# Fitting a nanobody to mitochondrial ribosomal protein mL53

How can a binder cover a greasy patch while satisfying the charged and polar groups around it? This site on large ribosomal subunit protein mL53 poses that problem. Phenylalanine, proline and aliphatic side chains lie between a helix bearing arginine and glutamate and a loop bearing histidine.

Target sequence: MAAGRRVALRAVRDVTVRFCPFDGNVRSVREFLAAIGTEKARLTNSNCQIVADVRHDTSEPVVNVTFNDGEKLTMKGTNLTFKELISFFSERCAMKGDPQAQETMVSK

Starting nanobody: QLQLVESGGGLVQAGGSMRLSCAASGTIANLLVGWHRQAPGKQRELVAKIEGDDTYYDDSVKGRFTISRDNTKNTVYLQMNSLKVEDTAVYYCAAWDWNRPAKDYWGQGTQVTVSS

Computed backbone of the complex, before any changes:
């Protein structure tokens, strides 16, 4: 099943995923980038800008999200799994009223 | 399913030159492609990478190695000059595609042995 099937970007202004693609600690952020970049996810908000900030310097992976209301979320990918990245992201979208994000959240 | 096949490795004397090739089963025009190497007992390390016209080199190979590509042949090259014994390693080609960012693709590797 595609990981991005339930991802919604309605509350999101932009996302930057910074990583060194061939490093060993970047699987979670690559999966996150794939999930938010699917056609289905992009159709939820055609104005959301998604940027891959590809580095060559062994820097740690970081996901930076800016929401439409100006709030920012920074997730450091070294210690977070793909599921945790999606969960934190979806929780913030749900708090901002995205009904699809509420549907995709894992019950707590 | 992008496939990568390295070739061009072998035995070479120190000070010599060698060119490695990485043939891809599909277009490489939009890919980030890198050459990596793994010496015995060492971790795999990035040697050089190319994305579009942008290139990057590890400090240990700057001025000696050149990465290039031929989009019409879907092939990336690593020209290695002034080879040193410490360049001895298995060399791997790897690729990353923004359109499939969760995956990277690796070749099987080609041995480069530099004798003194």
């Amino acid at each position: 099943m595609a990981a991005g099937r339930r991802v919604a970007l309605r509350a999101v202004r932009d996302v930057t995923v910074r990583f060194c693609p061939f490093d060993g600690n970047v699987r979670s952020v690559r999966e996150f980038l794939a999930a938010i970049g699917t056609e289905k996810a992009r159709l939820t908000n055609s104005n959301c800008q998604i940027v891959a900030d590809v580095r060559h310097d062994t820097s740690e992976p970081v996901v930076n999200v800016t929401f439409n209301d100006g709030e920012k979320l920074t997730m450091k990918g070294t210690n977070l799994t793909f599921k945790e990245l999606i969960s934190f992201f979806s929780e913030r979208c749900a708090m901002k009223g995205d009904p699809q994000a509420q549907e995709t959240m894992v019950s707590k | 399913q992008l496939q990568l096949v390295e070739s061009g490795g072998g035995l070479v004397q120190a000070g010599g030159s060698m060119r490695l090739s990485c043939a891809a089963s599909g277009t490489i025009a939009n890919l980030l492609v890198g050459w990596h190497r793994q010496a015995p007992g060492k971790q795999r390390e990035l040697v050089a990478k190319i994305e579009g016209d942008d290139t990057y080199y590890d400090d240990s190979v700057k001025g000696r190695f050149t990465i290039s590509r031929d989009n019409t042949k879907n092939t990336v090259y690593l020209q290695m000059n002034s080879l040193k014994v410490e360049d001895t390693a298995v060399y791997y080609c790897a690729a990353w595609d923004w359109n499939r960012p969760a995956k990277d693709y690796w070749g099987q590797g080609t041995q480069v042995t530099v004798s003194s």

All structures and binding effects described here are computed, and none is measured. Numbering runs sequentially along each chain and follows no antibody scheme.

In the starting model, binder W96 lies against target F19, P21, F22 and V54, while binder L32, H36 and A94 also gather around target F22. Binder K49 and Y56 meet target H56, and binder D104 forms a salt bridge with target R30.

Each round makes substitutions in the incumbent, the best nanobody so far, and is judged against it. Substitutions carry forward only when the variant takes its place.

## The hydrophobic patch and its rim

Problem 1. What does L32H+Y56L+A102V do to the starting design?

Solution. It is expected to hurt, and the incumbent stays. Binder L32 originally touches target P21, F22 and H56, binder Y56 rests on target H56, and binder A102 sits against target E31. The variant has no reliable placement, so its contacts are unknown. A polar histidine may suit the proline and phenyl rings less well than leucine does, but any of the substitutions could be responsible.

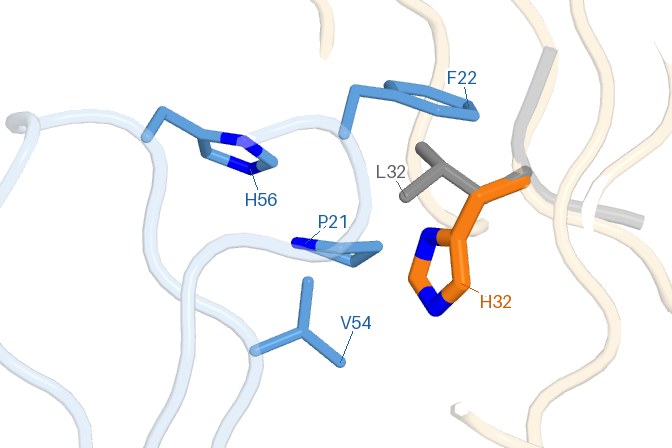
L32H, overlaid on the incumbent's pose near target P21, F22, V54 and H56, with the old side chain gray, the new one orange and target residues blue. The close-ups each come from a single predicted structure, whose polar contacts are dashed; a bond that most other predictions lack is treated as absent in the text.

Problem 2. How does L32Y+W96L fare, adding an aromatic ring in CDR1 and removing one from CDR3?

Solution. The pair is predicted to be damaging and is dropped. Both original residues touch target P21 and F22, with the tryptophan extending to target F19 and V54. No dependable complex emerges for the variant. Leucine may cover too little of the patch, or tyrosine may crowd its edge.

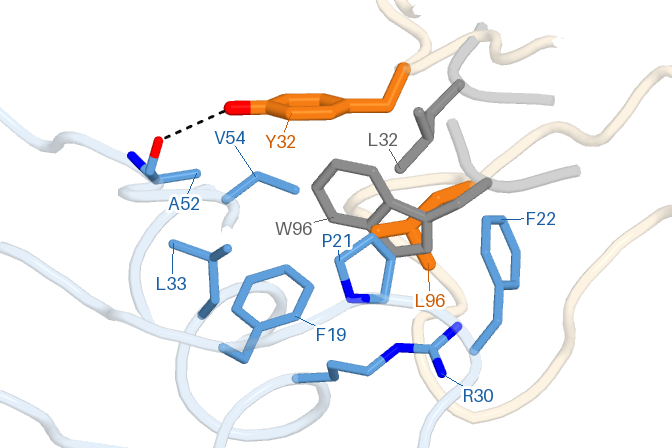
W96L and L32Y with target residues including F19, P21, F22 and V54.

Problem 3. What follows from K49Y+P101V+A102D?

Solution. This combination is expected to hurt, leaving the starting design in place. Binder K49 donates or accepts a hydrogen bond at target H56, binder P101 nestles against target L33 and A34, and binder A102 borders target E31. The variant's position is uncertain. Repulsion between the new aspartate and that glutamate is plausible, though it cannot be separated from the loss of lysine and proline.

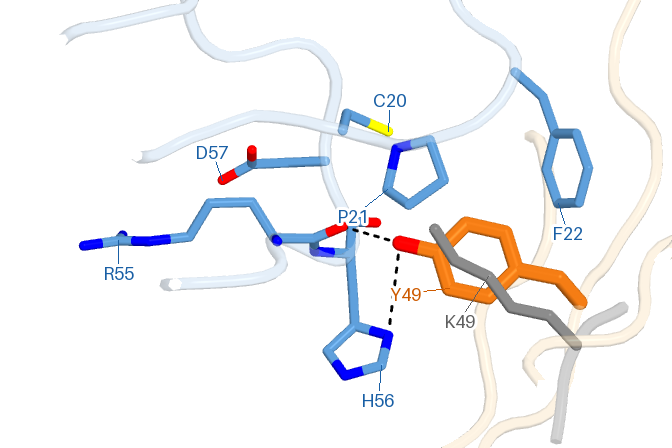
K49Y beside target C20, P21, F22, R55, H56 and D57.

Problem 4. What happens when L31M+E51D+W98Y alters all three CDRs?

Solution. The change is predicted to be advantageous, and this variant becomes the incumbent. Binder W98 touches target A52, whereas Y98 also reaches target V54. Binder W96 gains contact with target R30. Neither leucine nor methionine at binder position 31 steadily touches the target, and shortening binder E51 removes only a glancing contact with target V54. The smaller ring may let CDR3 settle more closely, although no substitution earns the credit alone.

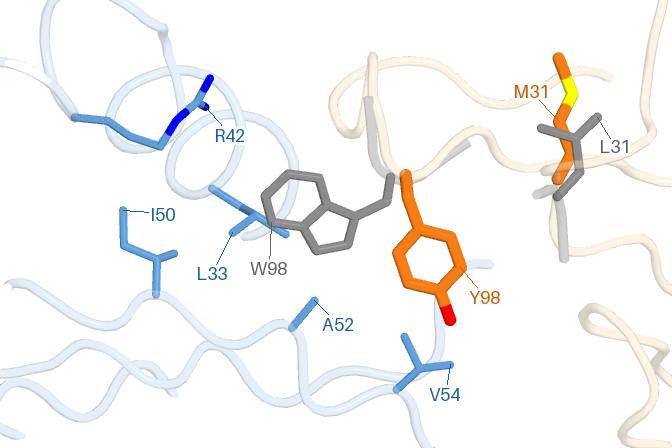
W98Y and L31M with target L33, R42, I50, A52 and V54.

Problem 5. How does the target helix receive P101W+A102D?

Solution. The pair is expected to hurt and is not kept. Proline's contacts with target L33 and A34 give way to tryptophan's with target L33, G37, I50 and A52. Binder D102 loses alanine's contact with target E31 and only grazes target A34. Elsewhere, binder L32 and D51 gain contact with target H56, the aspartate adding a hydrogen bond. These gains do not explain the outcome. The cost may lie in losing proline's rigidity or placing an acid near target E31.

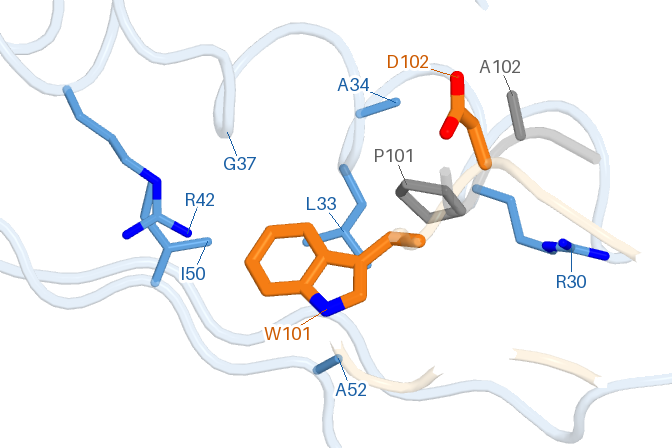
P101W and A102D with target residues including L33, A34, G37, I50 and A52.

## Around target F22

Problem 6. What is the effect of adding hydroxyl groups through G34S+A95S?

Solution. It is predicted to be damaging, so the incumbent stands. Both original residues only brush target F22. Binder S34 now presses against that ring, while S95 remains marginal. Binder P101 and A102 gain backbone hydrogen bonds to target R30, but binder W96 loses its contact with that arginine. One possible reading is that burying hydroxyls near a phenyl ring costs more than the new bonds repay.

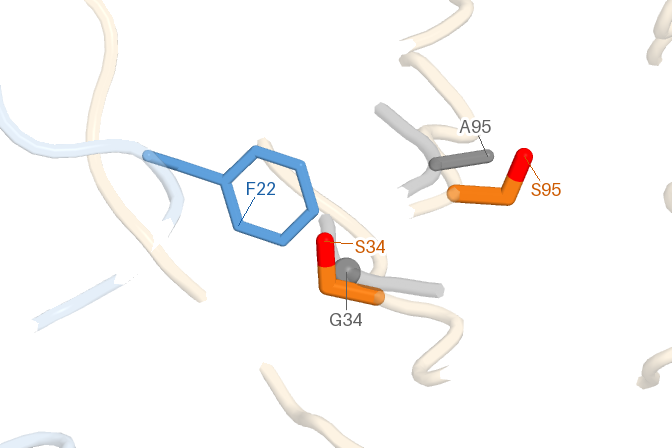
G34S and A95S beside target F22.

Problem 7. Where does Y56S+W96H lead?

Solution. It is expected to hurt badly and is discarded. Binder Y56 leans on target H56, and binder W96 spans target F19, P21, F22, R30 and V54. With smaller, more polar replacements, the nanobody cannot be placed with confidence. Histidine is probably a poor cover for this greasy surface, though the serine may contribute too.

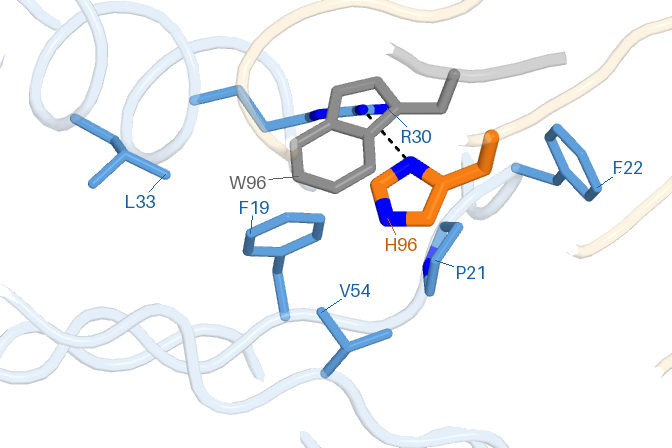
W96H among target F19, P21, F22, R30, L33 and V54.

Problem 8. What does W96F do on its own?

Solution. It is expected to help, and it joins the incumbent. Phenylalanine keeps the contacts with target F19, P21, F22 and R30 while giving up target V54. Binder P101 and K103 gain backbone hydrogen bonds to target R30. Here the credit belongs to a single substitution. A compact, nonpolar ring seemingly covers the patch while leaving CDR3 room to approach the arginine.

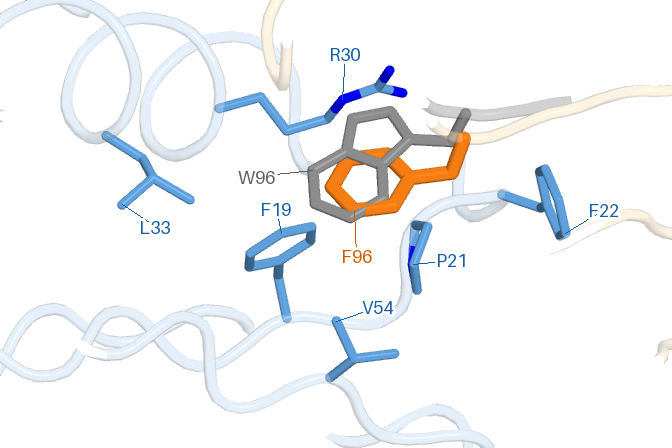
W96F among target F19, P21, F22, R30, L33 and V54.

## The CDR3 backbone and target R30

Problem 9. How does the design respond to A29S+K103P?

Solution. The pair is predicted to be severely damaging and is set aside. Binder A29 has no lasting target contact, while binder K103 bonds through its backbone to target R30. The variant yields no trustworthy arrangement. Proline restricts backbone geometry and might reshape this loop, but the contacts establish no cause.

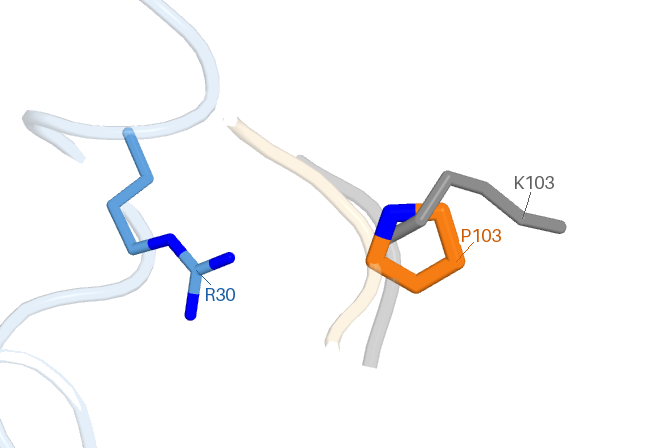
K103P beside target R30.

Problem 10. What comes of Y56D+F96H+K103P?

Solution. This set is expected to hurt greatly, and the incumbent is unchanged. Binder Y56 only skims target H56 at this stage, but binder F96 covers the central patch and K103 bonds to target R30. The new contacts cannot be read reliably. Histidine at binder position 96 again accompanies a large setback, consistent with a preference for a nonpolar ring, though again it is not isolated.

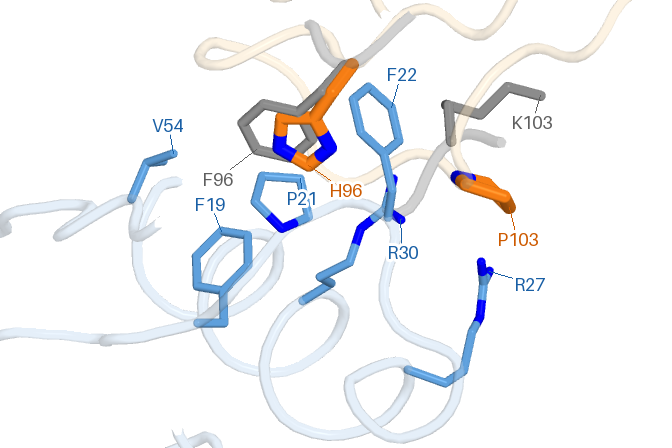
F96H and K103P, overlaid on the incumbent's pose near target F19, P21, F22, R27, R30 and V54.

Problem 11. What about D54S+N99A+K103P?

Solution. It is predicted to be highly damaging and goes no further. Binder D54 and N99 make no steady target contact, leaving the backbone bond from binder K103 to target R30 as the direct interaction at stake. No convincing complex is found. The recurring proline invites suspicion, but residues outside the interface can also shape a loop.

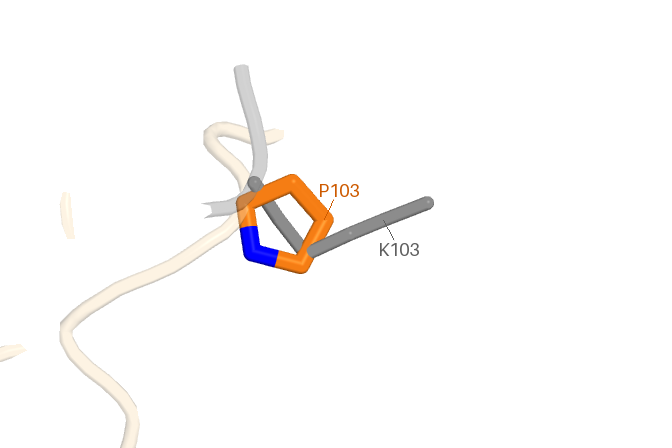
K103P, with no target residue near enough to be drawn.

Problem 12. How does A29S+R100N+K103P compare with the incumbent?

Solution. It is predicted to be tolerated, with essentially no change, so the incumbent remains. Binder positions 29 and 100 lack steady target contacts before and after. Binder P103 keeps the backbone hydrogen bond to target R30, presumably through its carbonyl, since proline has no amide hydrogen. Only R100N separates this variant from round 9, so proline's acceptability appears to depend on its neighbors. The contacts do not reveal why.

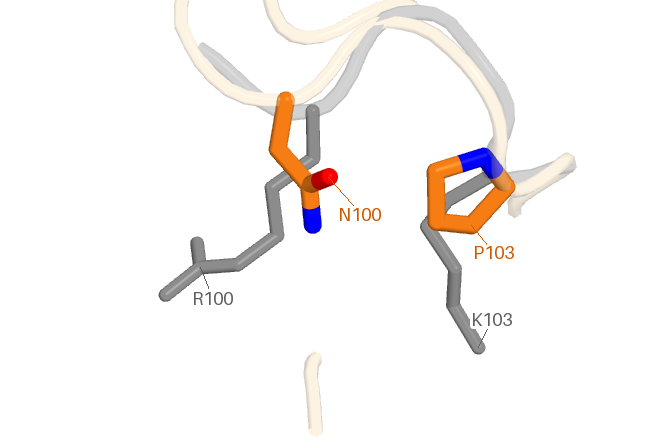
K103P and R100N, with no target residue close enough to appear.

## CDR1, CDR2 and target H56

Problem 13. What results from the beta-branched side chains of L32I+Y98T?

Solution. The pair is predicted to be advantageous and is carried forward. Binder I32 retains target P21 and H56 but releases target F22. Binder T98 only brushes target A52 and V54, where tyrosine sat firmly. Meanwhile, binder L46 meets target F22, binder K49 hydrogen-bonds to the backbone of target P21, and binder D51 hydrogen-bonds to target H56. Together, the substitutions may let the nanobody seat more snugly against these target loops.

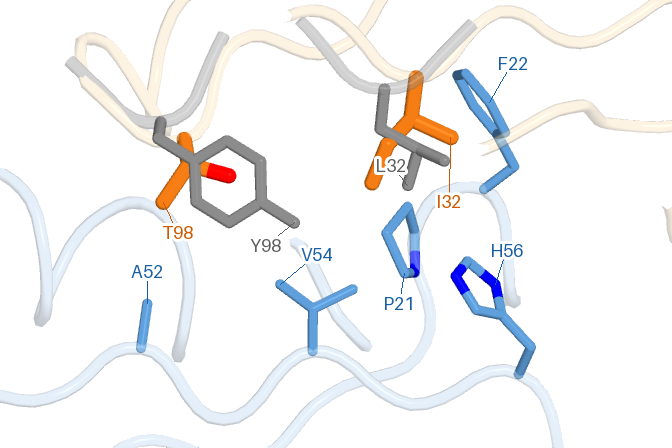
L32I and Y98T with target P21, F22, A52, V54 and H56.

Problem 14. What does D51Y+Y56N+A102D bring?

Solution. It is expected to hurt severely and is rejected. In the incumbent, binder D51 and Y56 both touch target H56, with the aspartate supplying a hydrogen bond. Binder A102 lies against target E31 and bonds through its backbone to target R27. The variant has no credible pose. Disturbing the histidine's partners and bringing like charges together are both plausible costs.

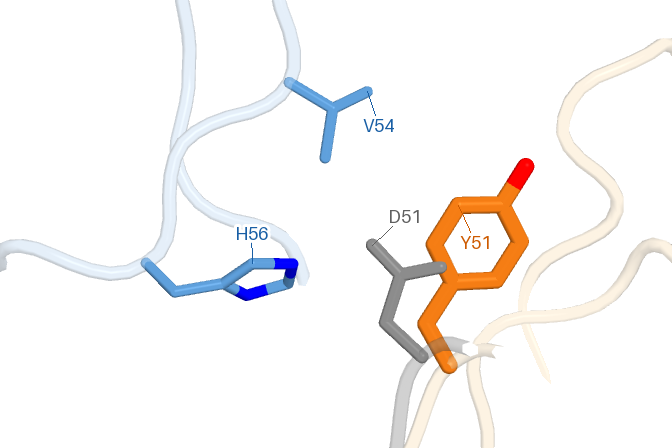
D51Y, overlaid on the incumbent's pose beside target V54 and H56.

Problem 15. How does I32L+N99A+A102V turn out?

Solution. The trio is predicted to be strongly damaging, and the incumbent holds. Binder I32 touches target P21 and H56, binder A102 meets target R27 and E31, and binder N99 has no persistent target partner. Where the variant sits is unresolved. Leucine is compatible with earlier incumbents, so valine's extra bulk or a loop change from N99A may matter, although leucine could behave differently alongside binder T98.

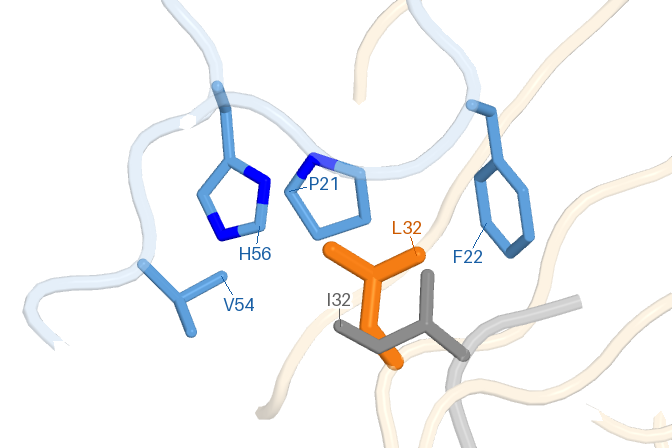
I32L near target P21, F22, V54 and H56.

Problem 16. What does the single substitution Y56E do?

Solution. It is expected to hurt greatly and is not adopted. Binder Y56 rests against target H56, and with glutamate there the complex is no longer confidently modelled. An acid might seem a natural partner for histidine, but histidine is often neutral. This isolated result suggests that tyrosine's broad ring is more useful here than a negative charge.

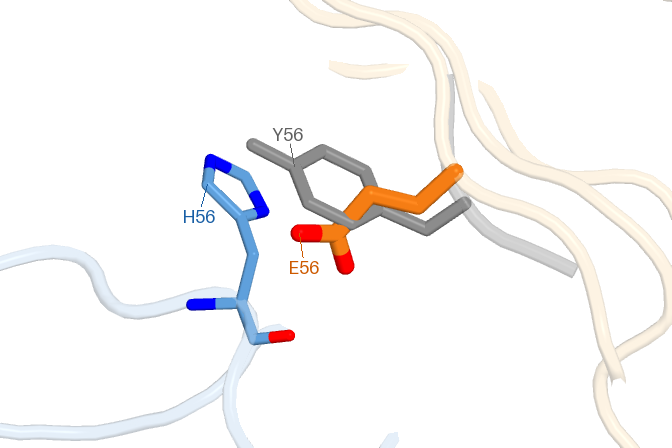
Y56E beside target H56.

## The whole interface

The best design comes from round 13 and carries L31M+L32I+E51D+W96F+W98T relative to the start. It is predicted to be far better than the starting nanobody, and its interface is modelled with confidence.

Final nanobody: QLQLVESGGGLVQAGGSMRLSCAASGTIANMIVGWHRQAPGKQRELVAKIDGDDTYYDDSVKGRFTISRDNTKNTVYLQMNSLKVEDTAVYYCAAFDTNRPAKDYWGQGTQVTVSS

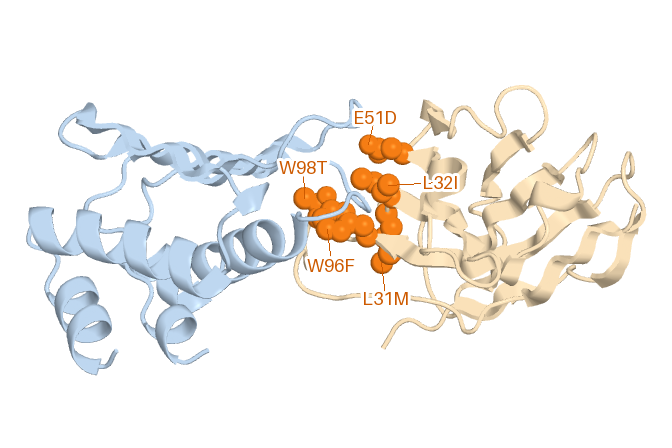
The final complex, with the target pale blue, the binder pale orange and side chains that differ from the start shown as orange spheres.

At the center, the predictions favor a nonpolar aromatic ring at binder position 96, with phenylalanine preferred to tryptophan against target F19, P21, F22 and R30. Binder H36, L46, K49 and A94 surround target F22. Isoleucine at binder position 32 and a small threonine at 98 are favored as a pair.

Around target H56, they favor hydrogen-bonding partners at binder K49 and D51 and a ring at binder Y56. Along the target helix, binder P101 covers target L33 and A34, and a small binder A102 fits beside target E31. The backbone of binder residues 101 to 103 and the acidic D104 engage target R27 and R30.

The predictions argue most directly against glutamate at binder position 56. Combined substitutions also counsel against histidine at 96, aspartate or valine at 102, and serines at 34 and 95, while proline at 103 is risky and depends on context. Overall, they favor compact hydrophobic cover with well-placed polar partners around it, even when a larger side chain would touch more of the target.